User: The target is NGG1p interacting factor 3 protein (NIF3) from Actinomycetes.

Target sequence: MTSARPDAPGSEGSRPLAPDASPPGRPTRSSGPLDVLVFYSPVEATETVLAAVFAAGAGAIGDYTECAWLVEGSGRFRPGSGARPAIGQVGELEELPEHRVEVVLPRHRRREVVAALRAAHPYEEPAFHVLETADIDPA

Starting binder: GDEERRRRIERFYRLIRRMARRIGKSEEMLLDFVELQLRASGYTLDDVFDDEELLEELEEMLEEEARLREKYRGR

A model of the two together, with the target as the first chain:
């Protein structure tokens, strides 16, 4: 059973800036250390993979959700003798359009986010890695 | 009713077994994928079991996912 539980970036008092009585902004400290997931997907699969990792808790920066950075490039691979490729041939270099995608995630959700990536990614062996970010906030 | 819901549940789990075999993934992994996609759209499995049109949309999504994974098999 999943409940909507307020996390650390709940509502804080806004800093008075002007007599504007309804500033919606609230700087929200992250609810713990962040990691960055970097993954590579064929361009046609990126939205499906993003939806999965967002549902697992990735992509929140303050009050913004579904945050990601992506760029299109070329993915390359050579299927080995144990592969049964649907496109190309064993031993031949293949290239196809792919996105390189970056998504922040709370470190404590790393396991769930990686599992979501593996579940949604169309490749048998998706290329990805997780980077830990340094803690730069004051104690 | 209850009988229609039960038939949709049976239909769904048969689809999961068939698709998992087709794409070479465990049923558990495919179920996780389905639940994540539903959550991204604001639904649960119970919503799908109660709504024939949602189940049909889910079936279409899974067919497309299987085609995509077959296209990239060996990667």
């Amino acid at each position: 059973m999943t409940s909507a539980r307020p996390d650390a970036p709940g509502s804080e008092g806004s800093r008075p800036l002007a007599p504007d009585a309804s500033p919606p902004g609230r700087p929200t400290r992250s609810s713990g250390p962040l990691d960055v997931l970097v993954f590579y997907s064929p361009v046609e699969a990126t939205e499906t993979v993003l939806a999965a990792v967002f549902a697992a808790g990735a992509g929140a920066i303050g009050d913004y959700t579904e945050c990601a950075w992506l760029v299109e490039g070329s993915g390359r691979f050579r299927p080995g003798s144990g592969a049964r490729p649907a496109i190309g041939q064993v031993g031949e270099l293949e290239e196809l359009p792919e996105h390189r995608v970056e998504v922040v995630l709370p470190r404590h959700r790393r396991r769930e986010v990686v599992a979501a990536l593996r579940a949604a990614h169309p490749y048998e062996e998706p290329a990805f890695h997780v980077l830990e970010t340094a803690d730069i906030d004051p104690a | 009713g209850d009988e229609e819901r039960r038939r949709r549940i049976e239909r769904f789990y048969r689809l999961i077994r068939r698709m998992a075999r087709r794409i070479g993934k465990s049923e558990e992994m495919l179920l996780d994928f389905v639940e994540l996609q539903l959550r991204a759209s604001g639904y649960t499995l119970d919503d799908v079991f109660d709504d024939e049109e949602l189940l049909e949309e889910l079936e279409e999504m899974l067919e497309e996912e299987a085609r995509l994974r077959e296209k990239y098999r060996g990667r």

Advisor: Every structure and binding outcome here is computed rather than measured.

User: The binder's Arg69, in helix 4, hydrogen-bonds to the backbone of target Ala119 and rests on Pro122. Judge the p.Arg69Phe mutant: does predicted binding drop?

Advisor: No, it climbs, and this becomes the working design. Phe69 gives up the hydrogen bond but stays against target Pro122, whose nonpolar ring plausibly suits an aromatic partner. Binder Lys25 also gains a bond to the backbone of target His121, so the benefit may be partly indirect.

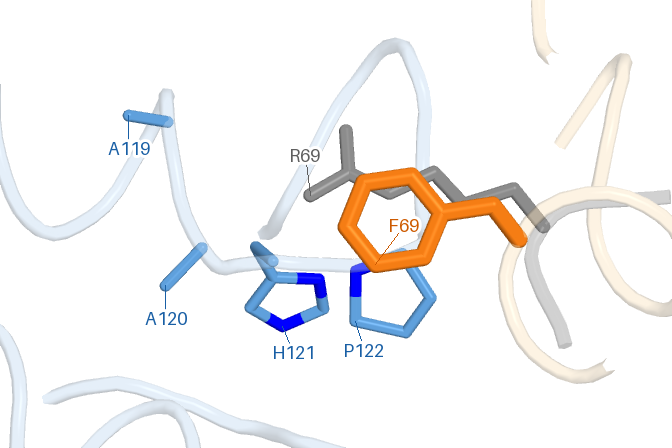
The p.Arg69Phe edit near target Ala119 and Pro122, with the old side chain gray, the new one orange and target residues blue. Each close-up shows one of several predicted models, with close polar atoms joined by dashes; the text follows the consensus of the predictions, so the two can differ.

User: Also in helix 4, Glu65 touches and hydrogen-bonds to target Thr48, while Leu68 lies against Glu44 and Ala45. Does p.Glu65Gly/p.Leu68Ala compromise predicted recognition?

Advisor: Yes, severely, and the edits are dropped. The mutant has no reliable modelled pose. Both side chains shrink and glycine tends to loosen helices, so lost packing and lost stability are both possible causes.

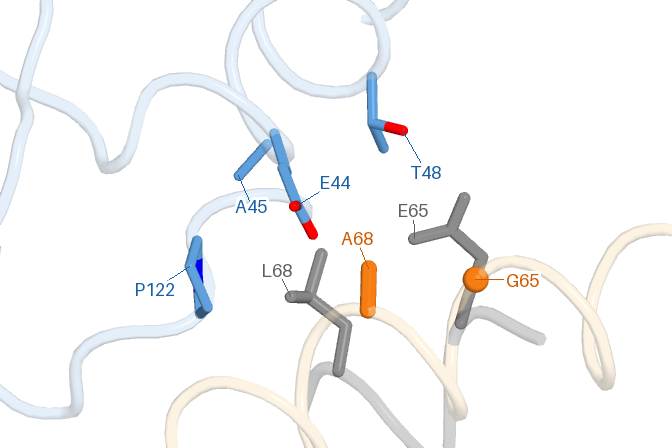
The p.Glu65Gly/p.Leu68Ala edits near target Glu44, Ala45 and Thr48.

User: Gly74, in the binder's tail, only grazes target Arg84, Pro85 and Glu124. Good or bad for binding: p.Gly74Ser?

Advisor: Bad, by prediction, so glycine stays. Ser74 settles against target Pro85, and that added contact doesn't explain the decline. Perhaps the tail needs a backbone shape that glycine adopts more easily.

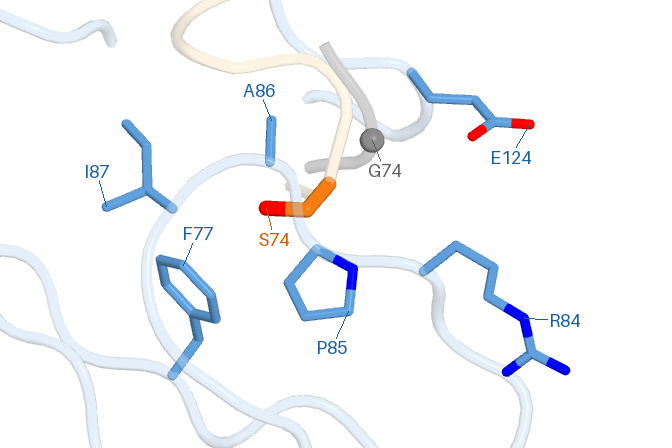
The p.Gly74Ser edit near target Arg84, Pro85 and Glu124.

User: Asp32 in helix 2 brushes target Ala119, and Leu68 leans on Glu44 and Ala45. If the binder carried p.Asp32Ser/p.Leu68Pro, would binding get stronger?

Advisor: No, it is predicted to weaken sharply, so neither edit is kept. No convincing pose emerges. Proline lacks the backbone NH a helix relies on and could disrupt helix 4, though its effect can't be separated from the serine's.

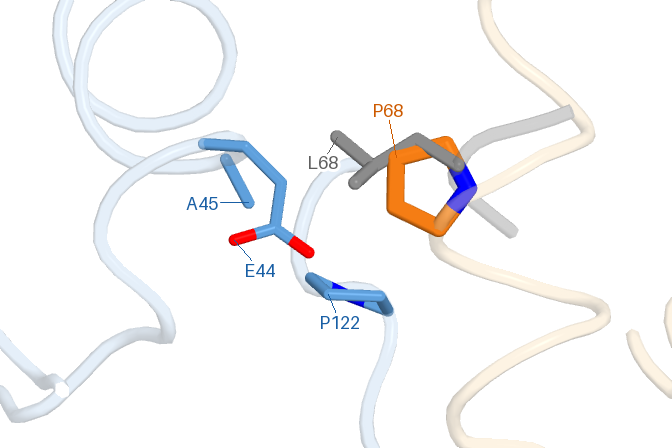
The p.Leu68Pro edit near target Glu44, Ala45 and Pro122.

User: The binder's Tyr72 nestles among target Pro42, Glu44, Leu96, Pro122 and Tyr123, hydrogen-bonding to Glu44. Judge p.Tyr72Met: does binding drop?

Advisor: Yes, predicted binding drops steeply, and tyrosine stays. The mutant can't be placed on the target with confidence. A slim, flexible methionine probably fails to fill a pocket suited to a broad, flat ring.

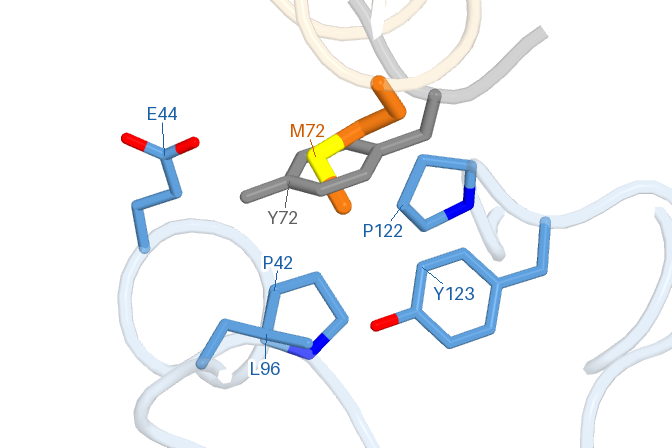
The p.Tyr72Met mutant laid onto the earlier design's pose, near target Pro42, Glu44, Leu96, Pro122 and Tyr123.

User: Lys25, in a binder loop, hydrogen-bonds to the backbone of target Arg118 and His121. Does p.Lys25Arg compromise recognition?

Advisor: No, predicted recognition improves, and the edit joins the working design. Arg25 keeps those bonds and also reaches the backbone of target Pro122 and Tyr123, while binder Phe69 gains contact with His121. Arginine's wide guanidinium group likely serves the carbonyls at the end of this target helix better than lysine's amine does.

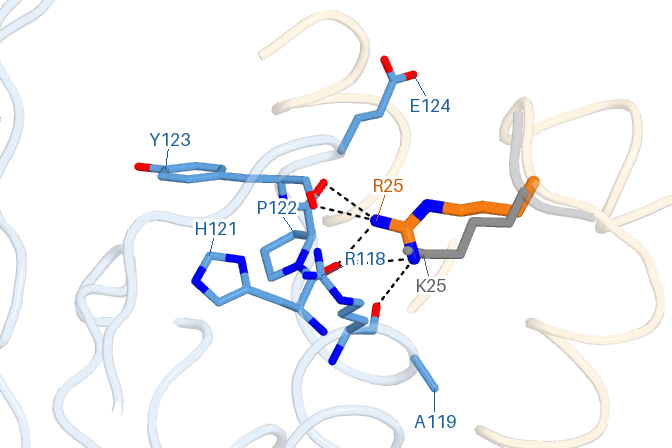
The p.Lys25Arg edit near target Arg118, His121, Pro122 and Tyr123, with the old binder laid onto the new pose.

User: In helix 4, Met61 makes no lasting contact with the target, and Leu68 now rests on target Glu44. Good or bad: p.Met61Phe/p.Leu68Ile?

Advisor: Good for predicted binding, and both are carried forward. Phe61 meets target Met1, and Ile68 touches Pro122 as well as Glu44. Extra nonpolar packing is the likely reason, but neither edit can take the credit alone. Met1 also sits at a chain end that may be mobile.

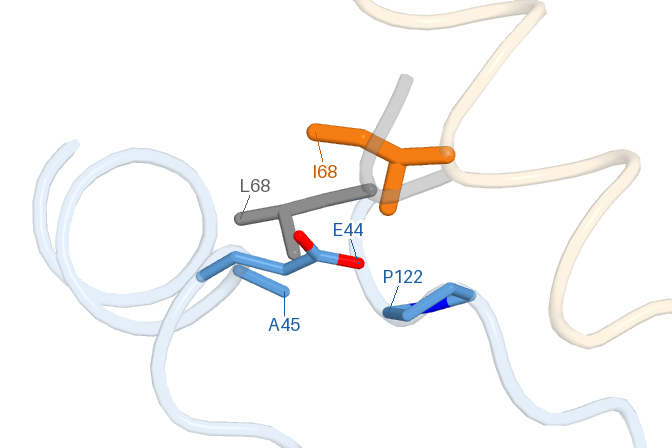
The p.Leu68Ile edit near target Glu44, Ala45 and Pro122.

User: Asp32 still only brushes target Ala119, and Glu65 touches and hydrogen-bonds to Thr48. With p.Asp32Leu/p.Glu65Gln, would the binder hold on more strongly?

Advisor: Yes, it is predicted to, and both edits enter the working design. Leu32 covers target Ala115 and Ala119, while Gln65 loses the hydrogen bond and hardly reaches Thr48. An alanine-rich helix face offers a carboxylate little, so leucine is plausibly a better match, although it isn't tested alone.

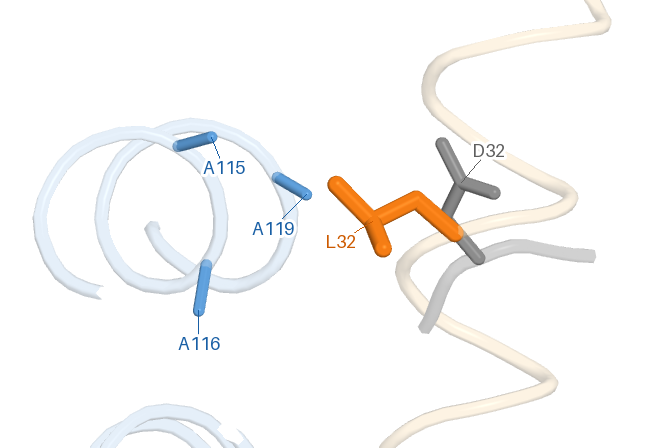
The p.Asp32Leu edit near target Ala115, Ala116 and Ala119.

User: Phe69 now lies on target Ala120, His121 and Pro122, and Gly74 makes a backbone hydrogen bond to Glu124. Judge p.Phe69Tyr/p.Gly74Val: does binding drop?

Advisor: Yes, it drops in the prediction, and both are set aside. Tyr69 retains only target Pro122. Val74 meets Phe77 and Pro85 but loses the Glu124 bond, and binder Arg75 lets go of its packing on Phe77 and Tyr123 and its backbone bond to Glu124. A displaced tail would fit the earlier serine result, but the tyrosine may contribute.

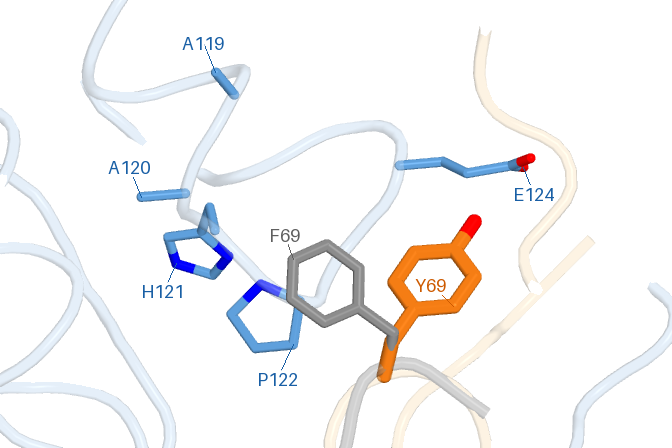
The p.Phe69Tyr edit near target Ala120, His121 and Pro122.

User: The binder's Arg25 bonds to the backbone of target Arg118, His121, Pro122 and Tyr123. Does p.Arg25Ala compromise recognition?

Advisor: Yes, predicted recognition suffers, so arginine stays. Ala25 has no stable contact with the target. Its methyl group can neither reach those carbonyls nor donate hydrogen bonds, which likely accounts for the loss.

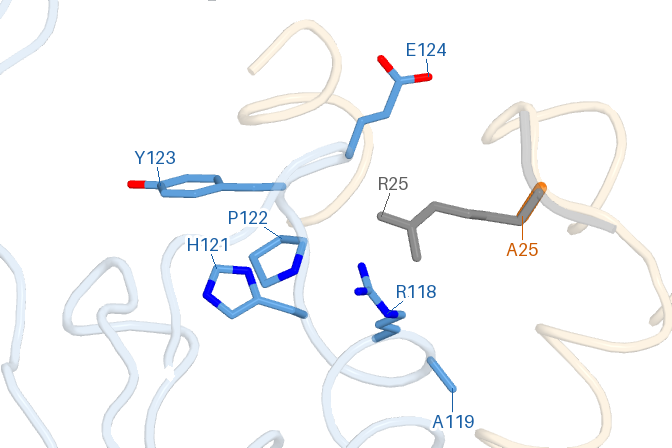
The p.Arg25Ala edit near target Arg118, His121, Pro122 and Tyr123.

User: Arg25 holds that same stretch of backbone, and Leu38 in helix 2 touches target Met1. Good or bad: p.Arg25Gln/p.Leu38Val?

Advisor: Bad, as modelled, and neither is kept. Val38 still touches target Met1, but Gln25 loses the backbone bonds and just skims Ala119. Glutamine is polar, yet probably lacks the reach and charge this site favors. A cost from valine isn't excluded.

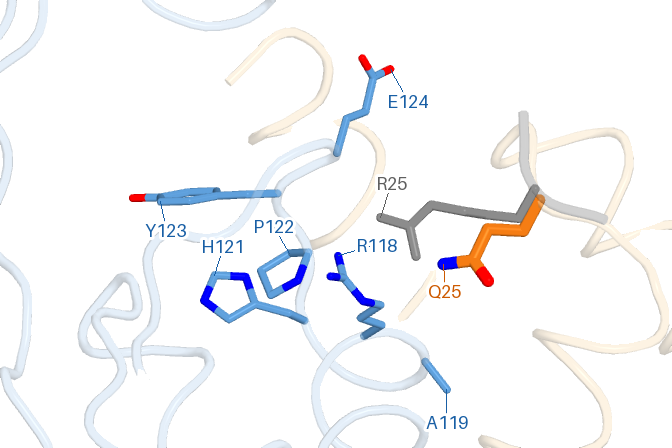
The p.Arg25Gln edit near target Arg118, Ala119, His121 and Tyr123.

User: Arg25 has those backbone bonds, and Phe69 sits on target Ala120, His121 and Pro122. If the binder carried p.Arg25Gln/p.Phe69Leu, would binding strengthen?

Advisor: No, it is expected to weaken greatly, and the working design stands. Gln25 again only skims target Ala119, Leu69 keeps just Pro122, and binder Arg75 loses its backbone bond to Glu124. The fall is larger than in the previous mutant, suggesting that weakening both holds on this target loop compounds the damage.

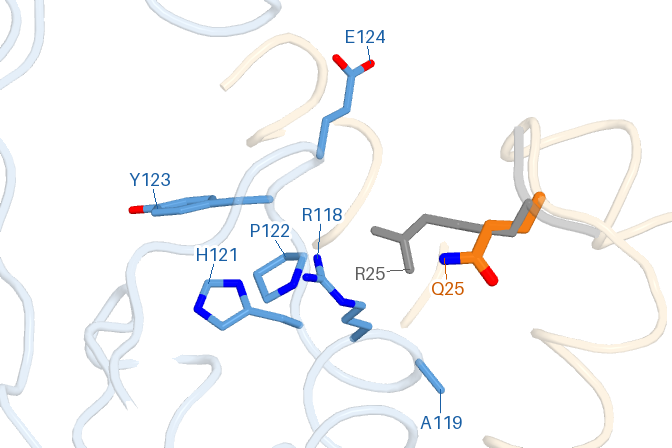
The p.Arg25Gln edit near target Arg118, Ala119, His121 and Pro122.

User: Tyr72 fills its pocket and hydrogen-bonds to target Glu44. The binder's Arg75 rests on target Phe77 and Tyr123, forms a salt bridge with Glu98, hydrogen-bonds to Tyr123, and pairs its backbone with Glu124 and Glu125. Judge p.Tyr72Phe/p.Arg75His: does binding drop?

Advisor: No, predicted binding holds about steady, and the edits aren't adopted. Phe72 loses the hydrogen bond but keeps the pocket contacts and adds target Ile87. His75 retains the packing and backbone pairing without the salt bridge or the Tyr123 bond. Set beside the methionine result, this suggests that the ring at 72 matters more than its hydroxyl.

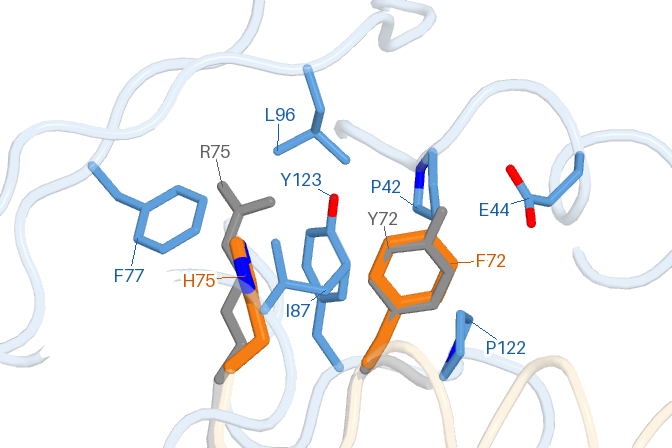
The p.Tyr72Phe/p.Arg75His edits near target Glu44, Phe77, Ile87 and Tyr123.

User: The binder's Lys71 forms a salt bridge with target Glu44. Does p.Lys71Arg compromise recognition?

Advisor: No, predicted recognition is essentially unaffected, and lysine stays. Arg71 preserves the bridge and adds contact with target Ile87. Either positive side chain seems adequate here.

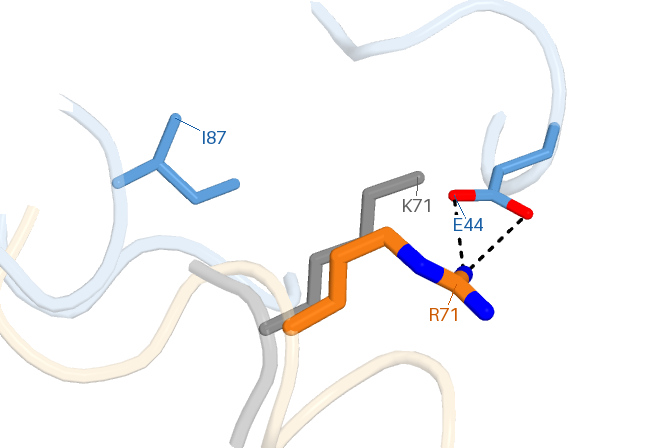
The p.Lys71Arg edit near target Glu44 and Ile87.

User: Gln37 in helix 2 hydrogen-bonds to the backbone of target Thr48, which Gln65 hardly reaches. Good or bad: p.Gln37Ile/p.Gln65Glu?

Advisor: Neither, by prediction, so the working design is unchanged. Ile37 loses the bond and only grazes target Thr48, Ala51 and Ala52, while Glu65 regains its bond and packing with Thr48. Binder Arg39 also ends up near the like-charged target Arg109. These changes may cancel, or each may matter little.

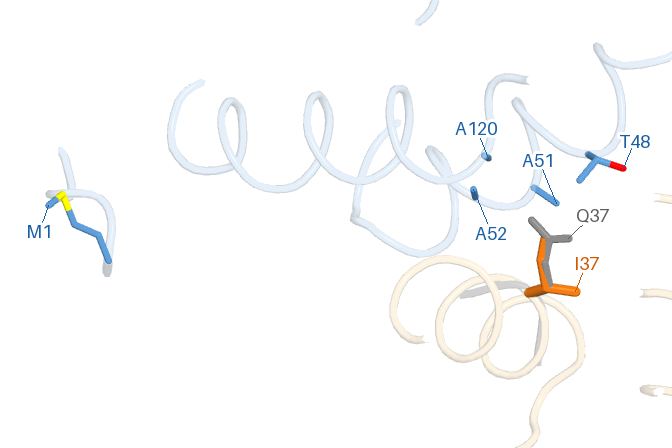
The p.Gln37Ile edit near target Thr48, Ala51 and Ala52.

User: Phe69 still covers target Ala120, His121 and Pro122. If the binder went back with p.Phe69Arg, would binding get stronger?

Advisor: No, predicted binding stays about the same, and phenylalanine is retained. Arg69 touches target Pro122 and bonds to the backbone of Ala119 and Ala120, while binder Arg25, Ile68 and Tyr72 lose contact with Pro122. New bonds may offset the lost contacts. Phenylalanine's earlier advantage therefore seems to depend on the surrounding residues.

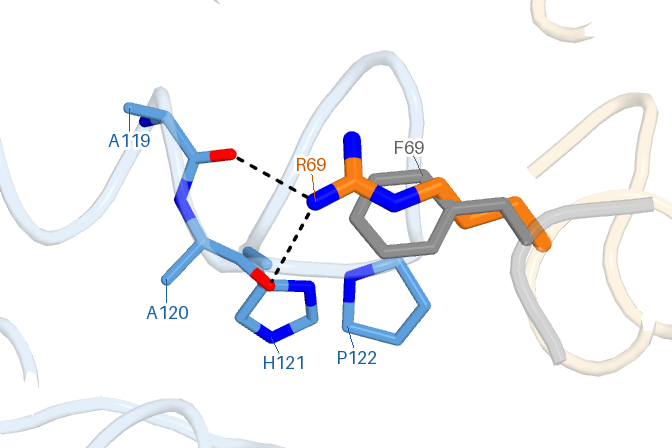
The p.Phe69Arg edit near target Ala119, Ala120, His121 and Pro122.

User: Arg75 has its salt bridge to target Glu98, its Tyr123 hydrogen bond, its packing and its backbone pairing. Judge p.Arg75Gln: does binding drop?

Advisor: No, it is predicted to stay roughly level, and arginine remains. Gln75 loses the bridge and the Tyr123 bond but gains a bond to the backbone of target Ile87. Like histidine, it still lies on Phe77 and Tyr123 and pairs with Glu124 and Glu125, so the charge appears dispensable.

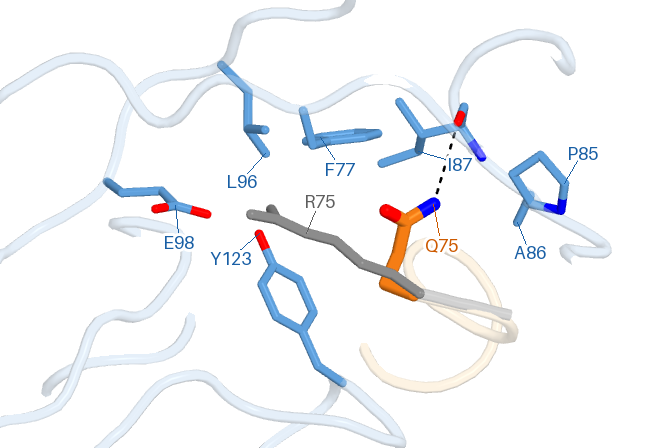
The p.Arg75Gln edit near target Phe77, Ile87, Glu98 and Tyr123.

User: Which design comes out best overall?

Advisor: The working design, with p.Lys25Arg/p.Asp32Leu/p.Met61Phe/p.Glu65Gln/p.Leu68Ile/p.Arg69Phe. It is predicted to bind far better than the starting binder, with a confidently modelled interface.

Final sequence: GDEERRRRIERFYRLIRRMARRIGRSEEMLLLFVELQLRASGYTLDDVFDDEELLEELEEFLEEQARIFEKYRGR

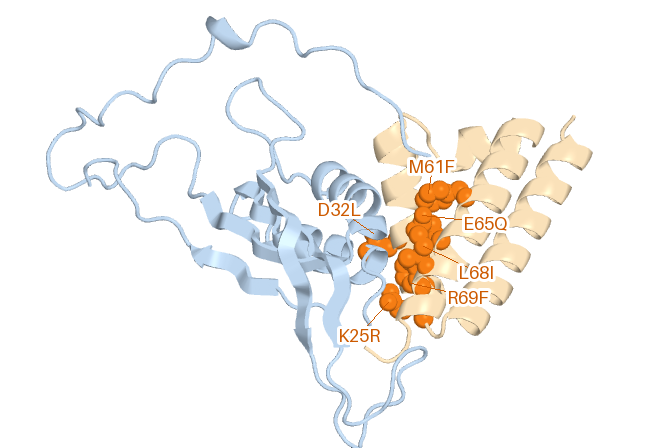
The whole final complex, with the target pale blue, the binder pale orange and side chains that differ from the start as orange spheres.

User: What does this target want from a binder?

Advisor: The predictions favor a firm hold on the target's stretch from Arg118 to Tyr123. Arginine at binder position 25 does best at bonding to that backbone, and an aromatic ring at 72, tyrosine or apparently phenylalanine, fills the pocket beside Pro122 and Tyr123. Position 69 accepts phenylalanine or, in the final setting, arginine.

They also favor nonpolar cover for the target's alanine-rich helices. Binder Leu32, Phe33, Leu36 and Ala40 supply it, though the last three are never varied. Phe61 and Ile68 help as a pair. Lysine or arginine at 71 pairs with target Glu44, and position 75 tolerates changes that preserve its packing and backbone bonds.

The predictions argue against alanine or glutamine at binder position 25, methionine at 72 and replacing Gly74. Glycine or proline in helix 4, and tyrosine or leucine at 69, also look risky, though each appears only alongside another edit.